# Designing a minibinder against a LytR/AlgR family response regulator

A surface that mixes acidic and basic side chains with nonpolar patches and exposed backbone poses a difficult problem: a binder must cover the nonpolar parts while giving partners to the polar groups it shields from water. The site here was such a surface, on a Bacteroidota transcription factor of the LytR/AlgR response regulator family, and the starting design was a helical minibinder of 64 residues. However plausible, all structures and binding effects below were computed, not measured.

Target sequence (possibly a single domain): MFDQKQKEFNSVQTEYIFIKTAKKTKKIMIRDILFIESMENYIVIYTSQSKETVYCTLKVIAENLPTRSFFQSHRSFIVNADHIQAIEGNIIEIGSHKIPVSRSFKDHIYNTYIEGHFIARNRKAGD

Starting binder: GEEETRFEMNQMLNFYLGEFKEFKNGEILLTLPEFLRKFLEALQDSFTPEQVQEILEKFFKAIQ

Predicted complex (target, then binder):
């Protein structure tokens, strides 16, 4: 008899997707996904090694991604929080990539993905 | 403030100038009207109509 924790642990360890490219079905490890950009009728998945064009919507791809780390930053972008290196103004930096954040998403992103990991500046030490 | 907003406007301009370069190189599979619609809609999510107009004017001046 398996308990709930064993089932949840096993499902977390299977973190990949398969996408259809022009010549093959390709495995993409979710941890390698940096961000996803939507065009009118296709998306581009940017990984640490490549970028892949997939004919689906942001909604469809988002349903296959863990919500603990992936969030929508902009009408056309989903970002992996695990790869964010910096945020300046309305731009997220991941390596050499600069990904936009729309004003409407900013408060949600901060409250959900950043606030709990934020190290507050000590006013006594730094001032 | 106004200085922060101008910084953010310049960030978006530079981002879409980079996207336009990729568009011209064939990396983005859109028609020009589709690219411009995507660009305009994204700007409208964050900026006032006056700010959007300023960004668009600088964009078109930069790509001629």
């Amino acid at each position: 008899m398996f308990d709930q924790k064993q089932k949840e642990f096993n499902s977390v360890q299977t973190e990949y997707i398969f996408i259809k490219t022009a010549k093959k079905t390709k495995k993409i490890m979710i941890r390698d996904i940096l961000f996803i950009e939507s065009m009118e009728n296709y998306i581009v998945i940017y990984t640490s090694q490549s970028k892949e064009t997939v004919y689906c919507t942001l909604k469809v791809i988002a349903e296959n991604l863990p919500t603990r780390s992936f969030f929508q930053s902009h009408r056309s972008f989903i970002v992996n929080a695990d790869h964010i290196q910096a945020i300046e103004g309305n731009i997220i930096e991941i390596g050499s990539h600069k990904i936009p954040v729309s004003r409407s998403f900013k408060d949600h992103i901060y409250n959900t993905y950043i606030e709990g990991h934020f190290i507050a500046r000590n006013r006594k030490a730094g001032d | 403030g106004e200085e922060e907003t101008r910084f953010e406007m310049n960030q978006m301009l530079n981002f879409y100038l980079g996207e336009f370069k990729e568009f011209k190189n064939g990396e983005i599979l859109l028609t020009l009207p589709e690219f411009l619609r995507k660009f305009l809609e994204a700007l409208q999510d964050s900026f006032t109509p006056e700010q959007v107009q300023e960004i668009l004017e600088k964009f078109f001046k930069a790509i001629q």

Each variant was built from and compared with the parent sequence, the best design up to that point. Target residues are labelled as such; all others belong to the binder.

## 1. Positions 15, 37, 38 and 41

Introduced together, leucine in place of Phe15, glutamine in place of Arg37, phenylalanine in place of Lys38 and leucine in place of Glu41 severely compromised predicted affinity. Phe15, in helix 1, had rested on target Phe77, Lys98 and Pro100. The other three, in helix 2, had formed salt bridges to target Glu40, Glu37 and Arg75, respectively. The variant had no reliable binding pose, and no single edit could be blamed.

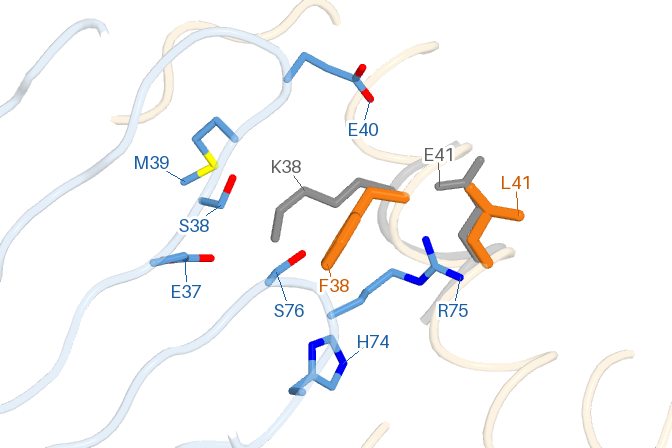
Phenylalanine in place of Lys38 and leucine in place of Glu41, overlaid on the parent pose near target Glu37, Met39 and Arg75, with old side chains gray, new ones orange and target residues blue. Dashes in these pictures mark polar contacts in a single prediction; some don't hold up in repeat predictions, and the text doesn't count them.

## 2. Position 29

The variant with alanine in place of Leu29 showed greatly reduced predicted binding. This loop leucine had packed against target Tyr42 and hydrogen-bonded to it through its own backbone. Alanine keeps that backbone yet could not be placed convincingly, suggesting that the larger nonpolar side chain anchored the loop.

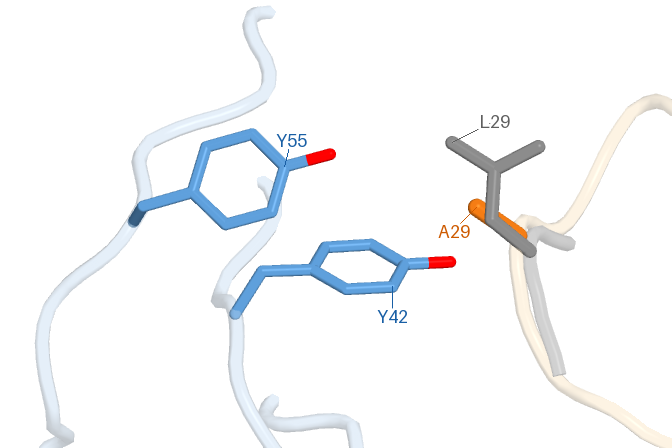
Alanine in place of Leu29, overlaid on the parent pose near target Tyr42 and Tyr55.

## 3. Positions 7, 15, 27 and 29

For predicted binding, isoleucine in place of Phe7, aspartate in place of Phe15, tyrosine in place of Glu27 and isoleucine in place of Leu29 were together highly detrimental. Phe7 had touched target Glu88, and Glu27, in the loop, had paired with target Lys51. No dependable complex emerged. Putting a charge against target Phe77 and Pro100 was one plausible cost among several.

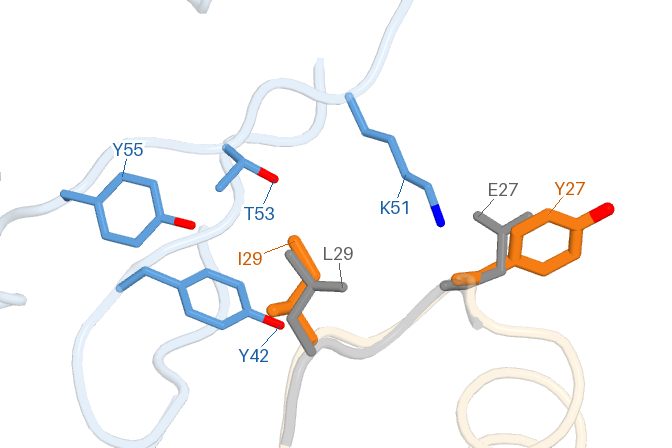
Isoleucine in place of Leu29 and tyrosine in place of Glu27, overlaid on the parent pose near target Tyr42 and Lys51.

## 4. Positions 8, 19, 27 and 45

Leucine in place of Glu8, aspartate in place of Glu19, isoleucine in place of Glu27 and tyrosine in place of Asp45 gave a far weaker predicted affinity. Glu8, Glu27 and Asp45 had paired with target Lys106, Lys51 and Arg75, and their uncharged replacements could form no salt bridges. Position 19 stayed acidic, as was its neighbour, target Glu37. The modelled pose became uncertain.

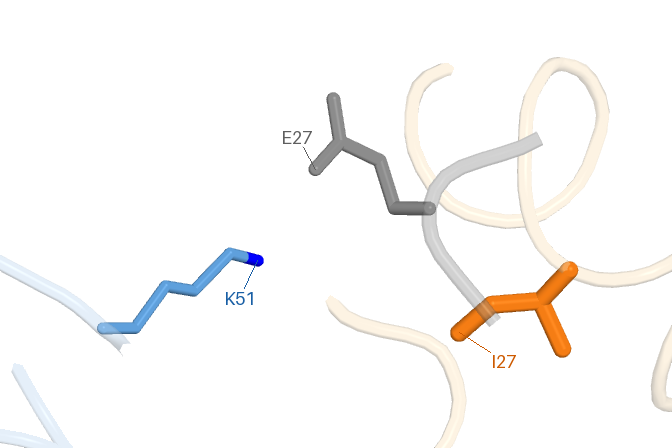
Isoleucine in place of Glu27, overlaid on the parent pose near target Lys51.

## 5. Position 42

The variant with arginine in place of Ala42 was predicted to bind much less well. The alanine, in helix 2, had only grazed target His74 and Arg75. Arginine yielded no credible pose, probably because a long, positive side chain fitted badly beside the target's own arginine.

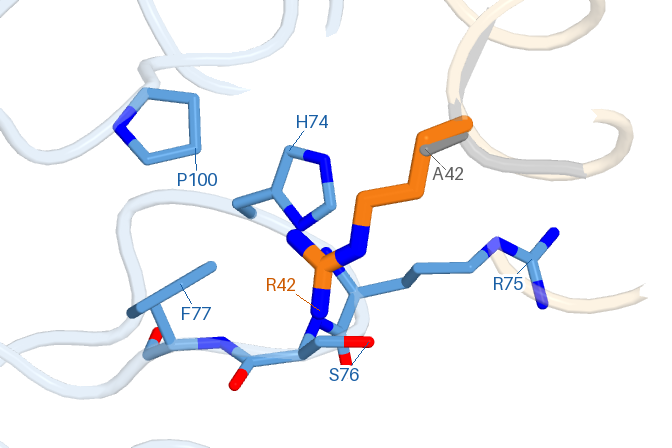
Arginine in place of Ala42, overlaid on the parent pose near target His74, Arg75 and Phe77.

## 6. Position 46

As far as predicted binding went, aspartate in place of Ser46 was highly beneficial, and this variant became the parent sequence. The serine, in the loop after helix 2, had hydrogen-bonded to the backbone of target Arg103. Aspartate kept that interaction, added a hydrogen bond from its own backbone, and packed against target Ser102 and Arg103. The target begins a helix here, and a carboxylate probably suited the exposed amide groups and nearby positive charge.

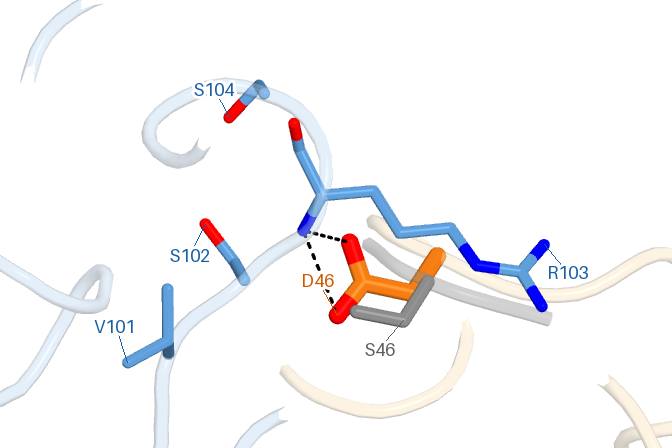
Aspartate in place of Ser46, beside target Ser102, Arg103 and Ser104.

## 7. Positions 7, 34, 45 and 46

Glycine in place of Phe7, leucine in place of Glu34, and glutamate in place of both Asp45 and Asp46 sharply lowered predicted affinity, leaving no trustworthy pose. The first two edits altered side chains lying against target Glu88 and Glu40. The others preserved charge but added length, which may have misplaced the carboxylates facing target Arg75 and Arg103.

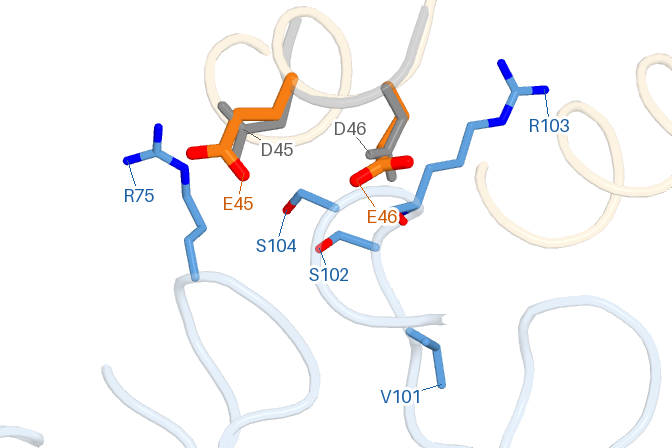
Glutamate in place of Asp45 and Asp46, overlaid on the parent pose near target Arg75 and Arg103.

## 8. Position 46

The variant with asparagine in place of Asp46 showed much weaker predicted binding. Asparagine still touched target Ser102 and bonded to the backbone of target Arg103, but its packing on that arginine and the bond from its own backbone disappeared. Met12 also lost contact with target Ile91. Since asparagine and aspartate are nearly identical in shape, the negative charge probably mattered.

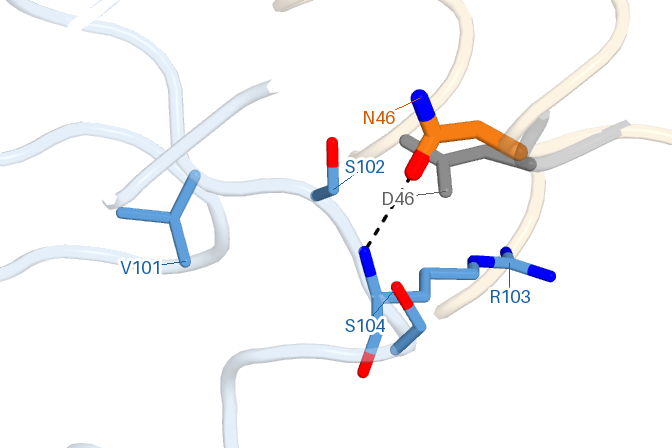
Asparagine in place of Asp46, beside target Ser102 and Arg103.

## 9. Positions 14, 34, 42 and 61

For predicted binding, aspartate in place of Asn14, glutamine in place of Glu34, glycine in place of Ala42 and alanine in place of Lys61 were jointly beneficial, and all entered the parent sequence. Gln34 still lay against target Glu40, perhaps with less repulsion. Ala42 had by now packed on target Arg75, whereas glycine only brushed it and target His74. Positions 14 and 61 made no lasting target contact. No edit could be credited individually.

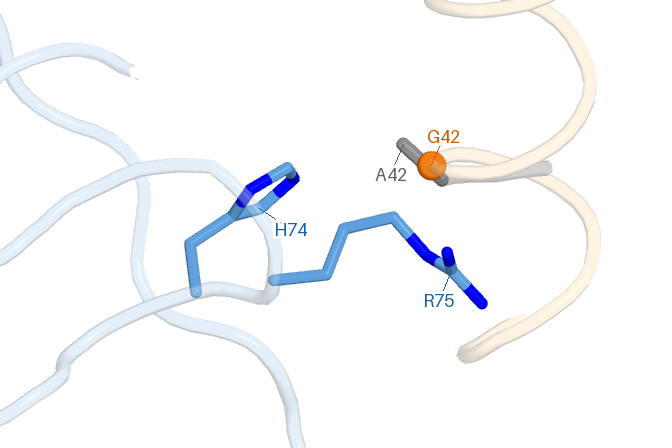
Glycine in place of Ala42, beside target His74 and Arg75.

## 10. Positions 8, 11, 29 and 46

Leucine in place of Glu8, serine in place of Gln11, phenylalanine in place of Leu29 and leucine in place of Asp46 gave a severely compromised predicted affinity. Position 8 lost salt bridges to target Arg103 and Lys106, and position 11 lost hydrogen bonds to the backbone of target Glu88 and Asn90. Phe29 kept the contacts with target Tyr42. Leu46 packed on target His74, Pro100 and Ser102 but made no hydrogen bonds. The new packing apparently could not repay the lost polar interactions.

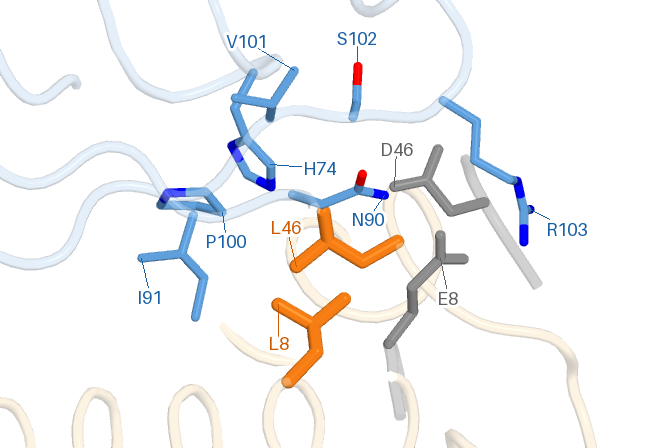
Leucine in place of Asp46 and Glu8, near target Asn90, Pro100 and Arg103.

## 11. Positions 5, 24, 39 and 40

The variant with isoleucine in place of Thr5, glutamate in place of Lys24, methionine in place of Phe39 and lysine in place of Leu40 showed improved predicted binding and became the parent sequence. Thr5 had grazed target Arg103, but none of the new residues touched the target consistently, so the contacts did not explain the gain.

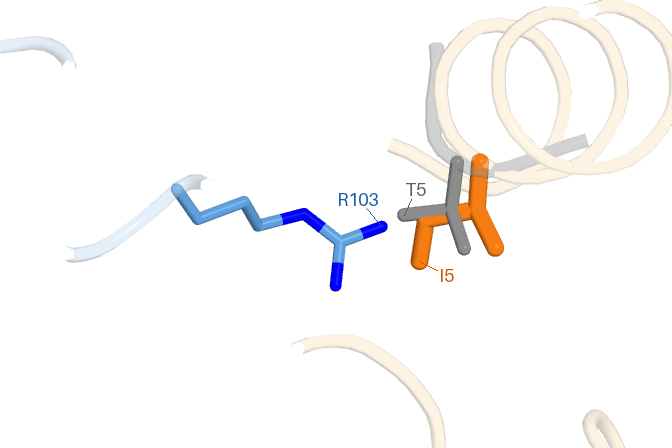
Isoleucine in place of Thr5, shown with target Arg103.

## 12. Positions 11, 22, 46 and 47

Threonine in place of Gln11, lysine in place of Glu22, threonine in place of Asp46 and isoleucine in place of Phe47 were very harmful to predicted binding, and no pose was dependable. Glu22 and Phe47 had only skimmed target Lys51 and Arg103. The likelier costs were the threonines, each replacing a residue that had hydrogen-bonded to target backbone.

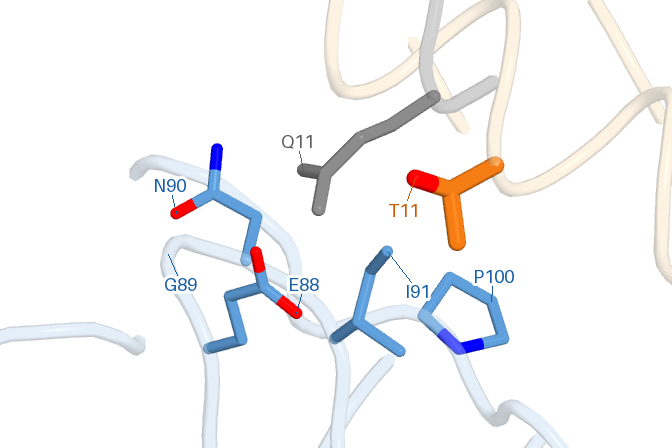
Threonine in place of Gln11, overlaid on the parent pose near target Glu88, Asn90 and Ile91.

## 13. Positions 14, 22, 32 and 53

With asparagine in place of Asp14, glutamine in place of Glu22, lysine in place of Leu32 and lysine in place of Gln53, predicted affinity was roughly conserved, and the parent sequence stood. Gln22 lightly touched target Tyr46 as well as target Lys51. The other positions stayed out of steady contact, which may explain their tolerance.

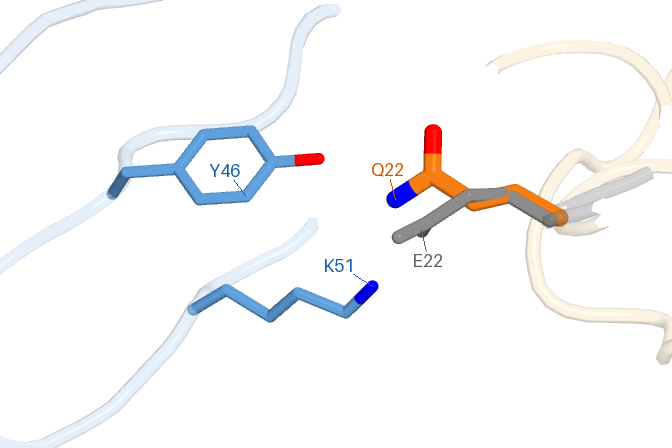
Glutamine in place of Glu22, near target Tyr46 and Lys51.

## 14. Positions 22, 28, 29 and 45

The variant with aspartate in place of Glu22, valine in place of Ile28, isoleucine in place of Leu29 and tyrosine in place of Asp45 showed greatly reduced predicted binding. Ile28 and Leu29 had lain against target Met39 and Tyr42. Reshaping that pair, removing the Asp45 salt bridge to target Arg75, or both could have left the pose unresolved.

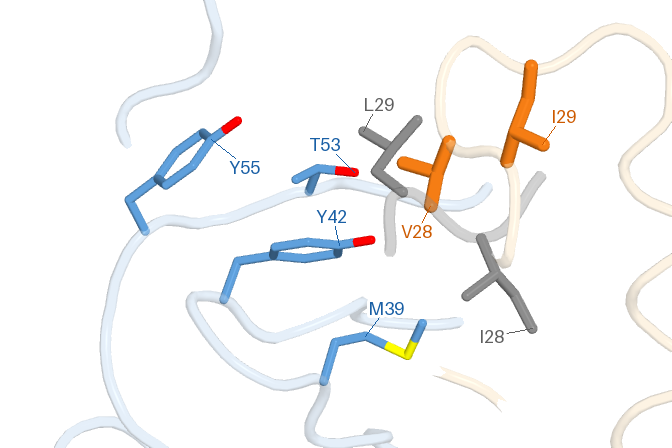
Valine in place of Ile28 and isoleucine in place of Leu29, overlaid on the parent pose near target Met39 and Tyr42.

## 15. Position 41

As far as predicted binding went, threonine in place of Glu41 was about neutral, and it was not carried forward. Threonine still packed on target Arg75 but lost the salt bridge. That bridge seemed dispensable, perhaps because Asp45 offered the same arginine another partner.

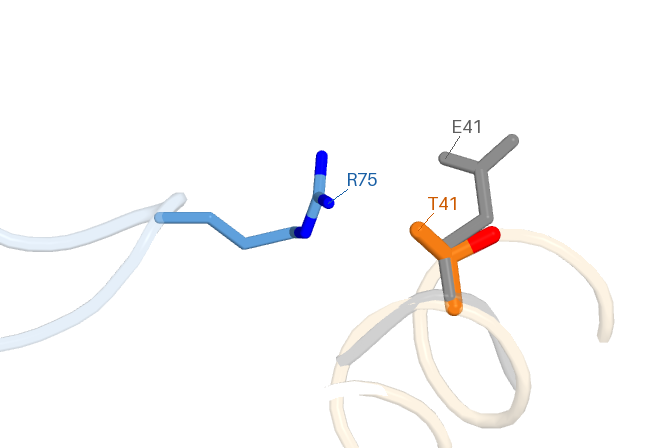
Threonine in place of Glu41, beside target Arg75.

## 16. Positions 7, 19, 38 and 46

Histidine in place of both Phe7 and Glu19, serine in place of Lys38 and glutamine in place of Asp46 gave a far lower predicted affinity and no convincing pose. Any relief of repulsion between position 19 and target Glu37 was apparently outweighed, since the edits also removed that glutamate's partner, Lys38, and the carboxylate facing target Arg103.

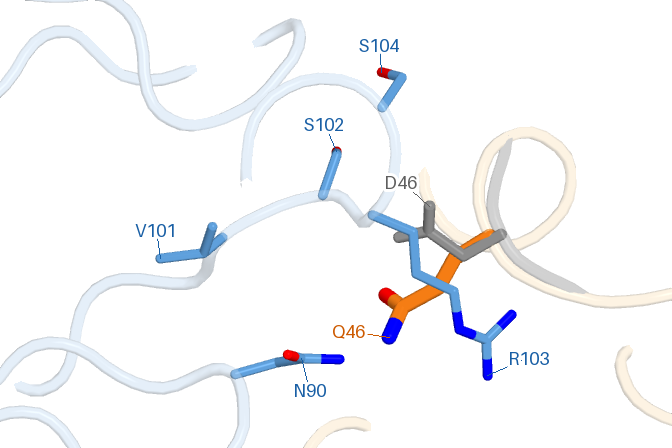
Glutamine in place of Asp46, overlaid on the parent pose near target Ser102 and Arg103.

## 17. Positions 15, 38, 42 and 47

The variant with leucine in place of Phe15, isoleucine in place of Lys38, glutamate in place of Gly42 and tyrosine in place of Phe47 was predicted to bind far less well, with no reliable placement. It gave up the ring against target Phe77 and the charge facing target Glu37. Glu42 might have complemented target Arg75 but, like arginine earlier, may have lacked room.

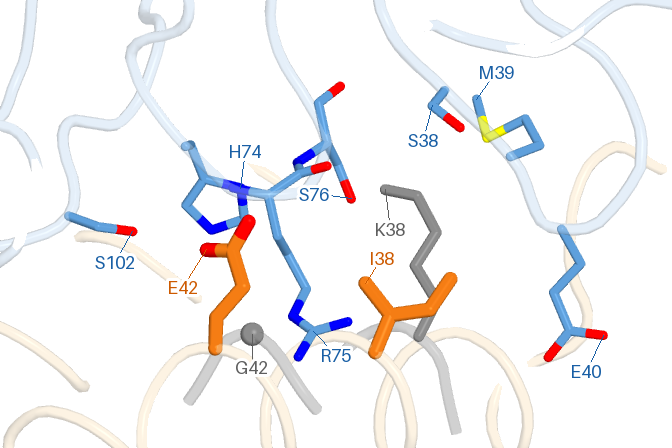
Glutamate in place of Gly42 and isoleucine in place of Lys38, overlaid on the parent pose near target Met39, His74 and Arg75.

## 18. Positions 19, 22, 29 and 46

For predicted binding, glutamine in place of both Glu19 and Glu22, tyrosine in place of Leu29 and asparagine in place of Asp46 were detrimental. Yet Gln19 turned a like-charge encounter with target Glu37 into a hydrogen bond, and Tyr29 held on to target Tyr42. Asn46 kept the aspartate's contacts and also bonded to the backbone of target Val101. The contacts therefore did not explain the decline, although the lost charge at position 46 was again a candidate.

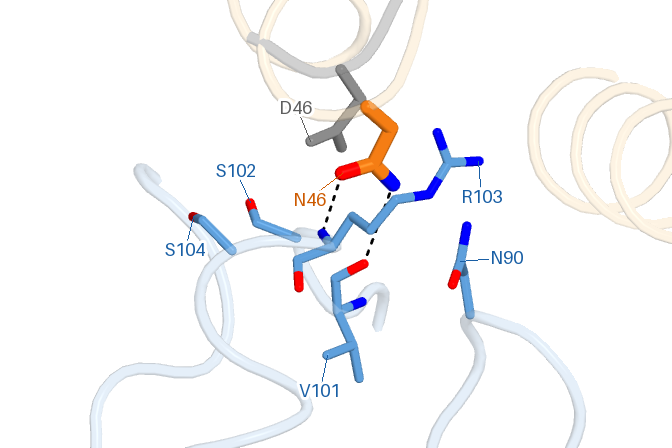
Asparagine in place of Asp46, beside target Val101, Ser102 and Arg103.

## The resulting design

The best design was variant 11, which combined the edits of variants 6, 9 and 11. It was predicted to bind far better than the starting design, with a confidently modelled interface.

Final binder: GEEEIRFEMNQMLDFYLGEFKEFENGEILLTLPQFLRKMKEGLQDDFTPEQVQEILEKFFAAIQ

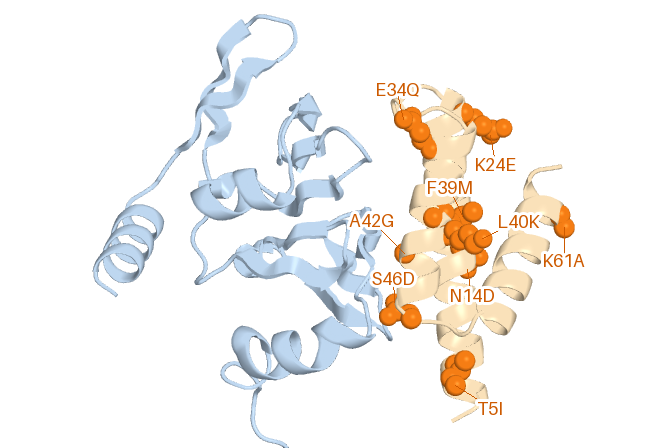
The whole final complex, with the target pale blue, the binder pale orange and side chains that differ from the start as orange spheres.

## What the predictions favored

Single edits gave the clearest lessons. The predictions favored aspartate at position 46, a short, negative side chain against the backbone of target Arg103. At position 29 they favored leucine over alanine against target Tyr42; aromatic residues kept that contact, but only in variants that fared worse overall. Position 42, beside target His74 and Arg75, appeared to need a small residue.

Evidence for the remaining interface came from contacts and grouped edits. It favored nonpolar side chains at Met12, Phe15, Ile28 and Leu30, covering target Ile91, Pro100, Phe77 and Met39, and the reach of Gln11 to the backbone of target Glu88 and Asn90. Around these lay complementary charges: Glu8, Glu27 and Asp45 facing target Arg103, Lys51 and Arg75, and Arg37 and Lys38 facing target Glu40 and Glu37. Position 41 tolerated losing its charge.

The predictions argued against neutralizing position 46, trimming position 29 to alanine, putting a long side chain at position 42, or trading several polar partners for nonpolar ones at once.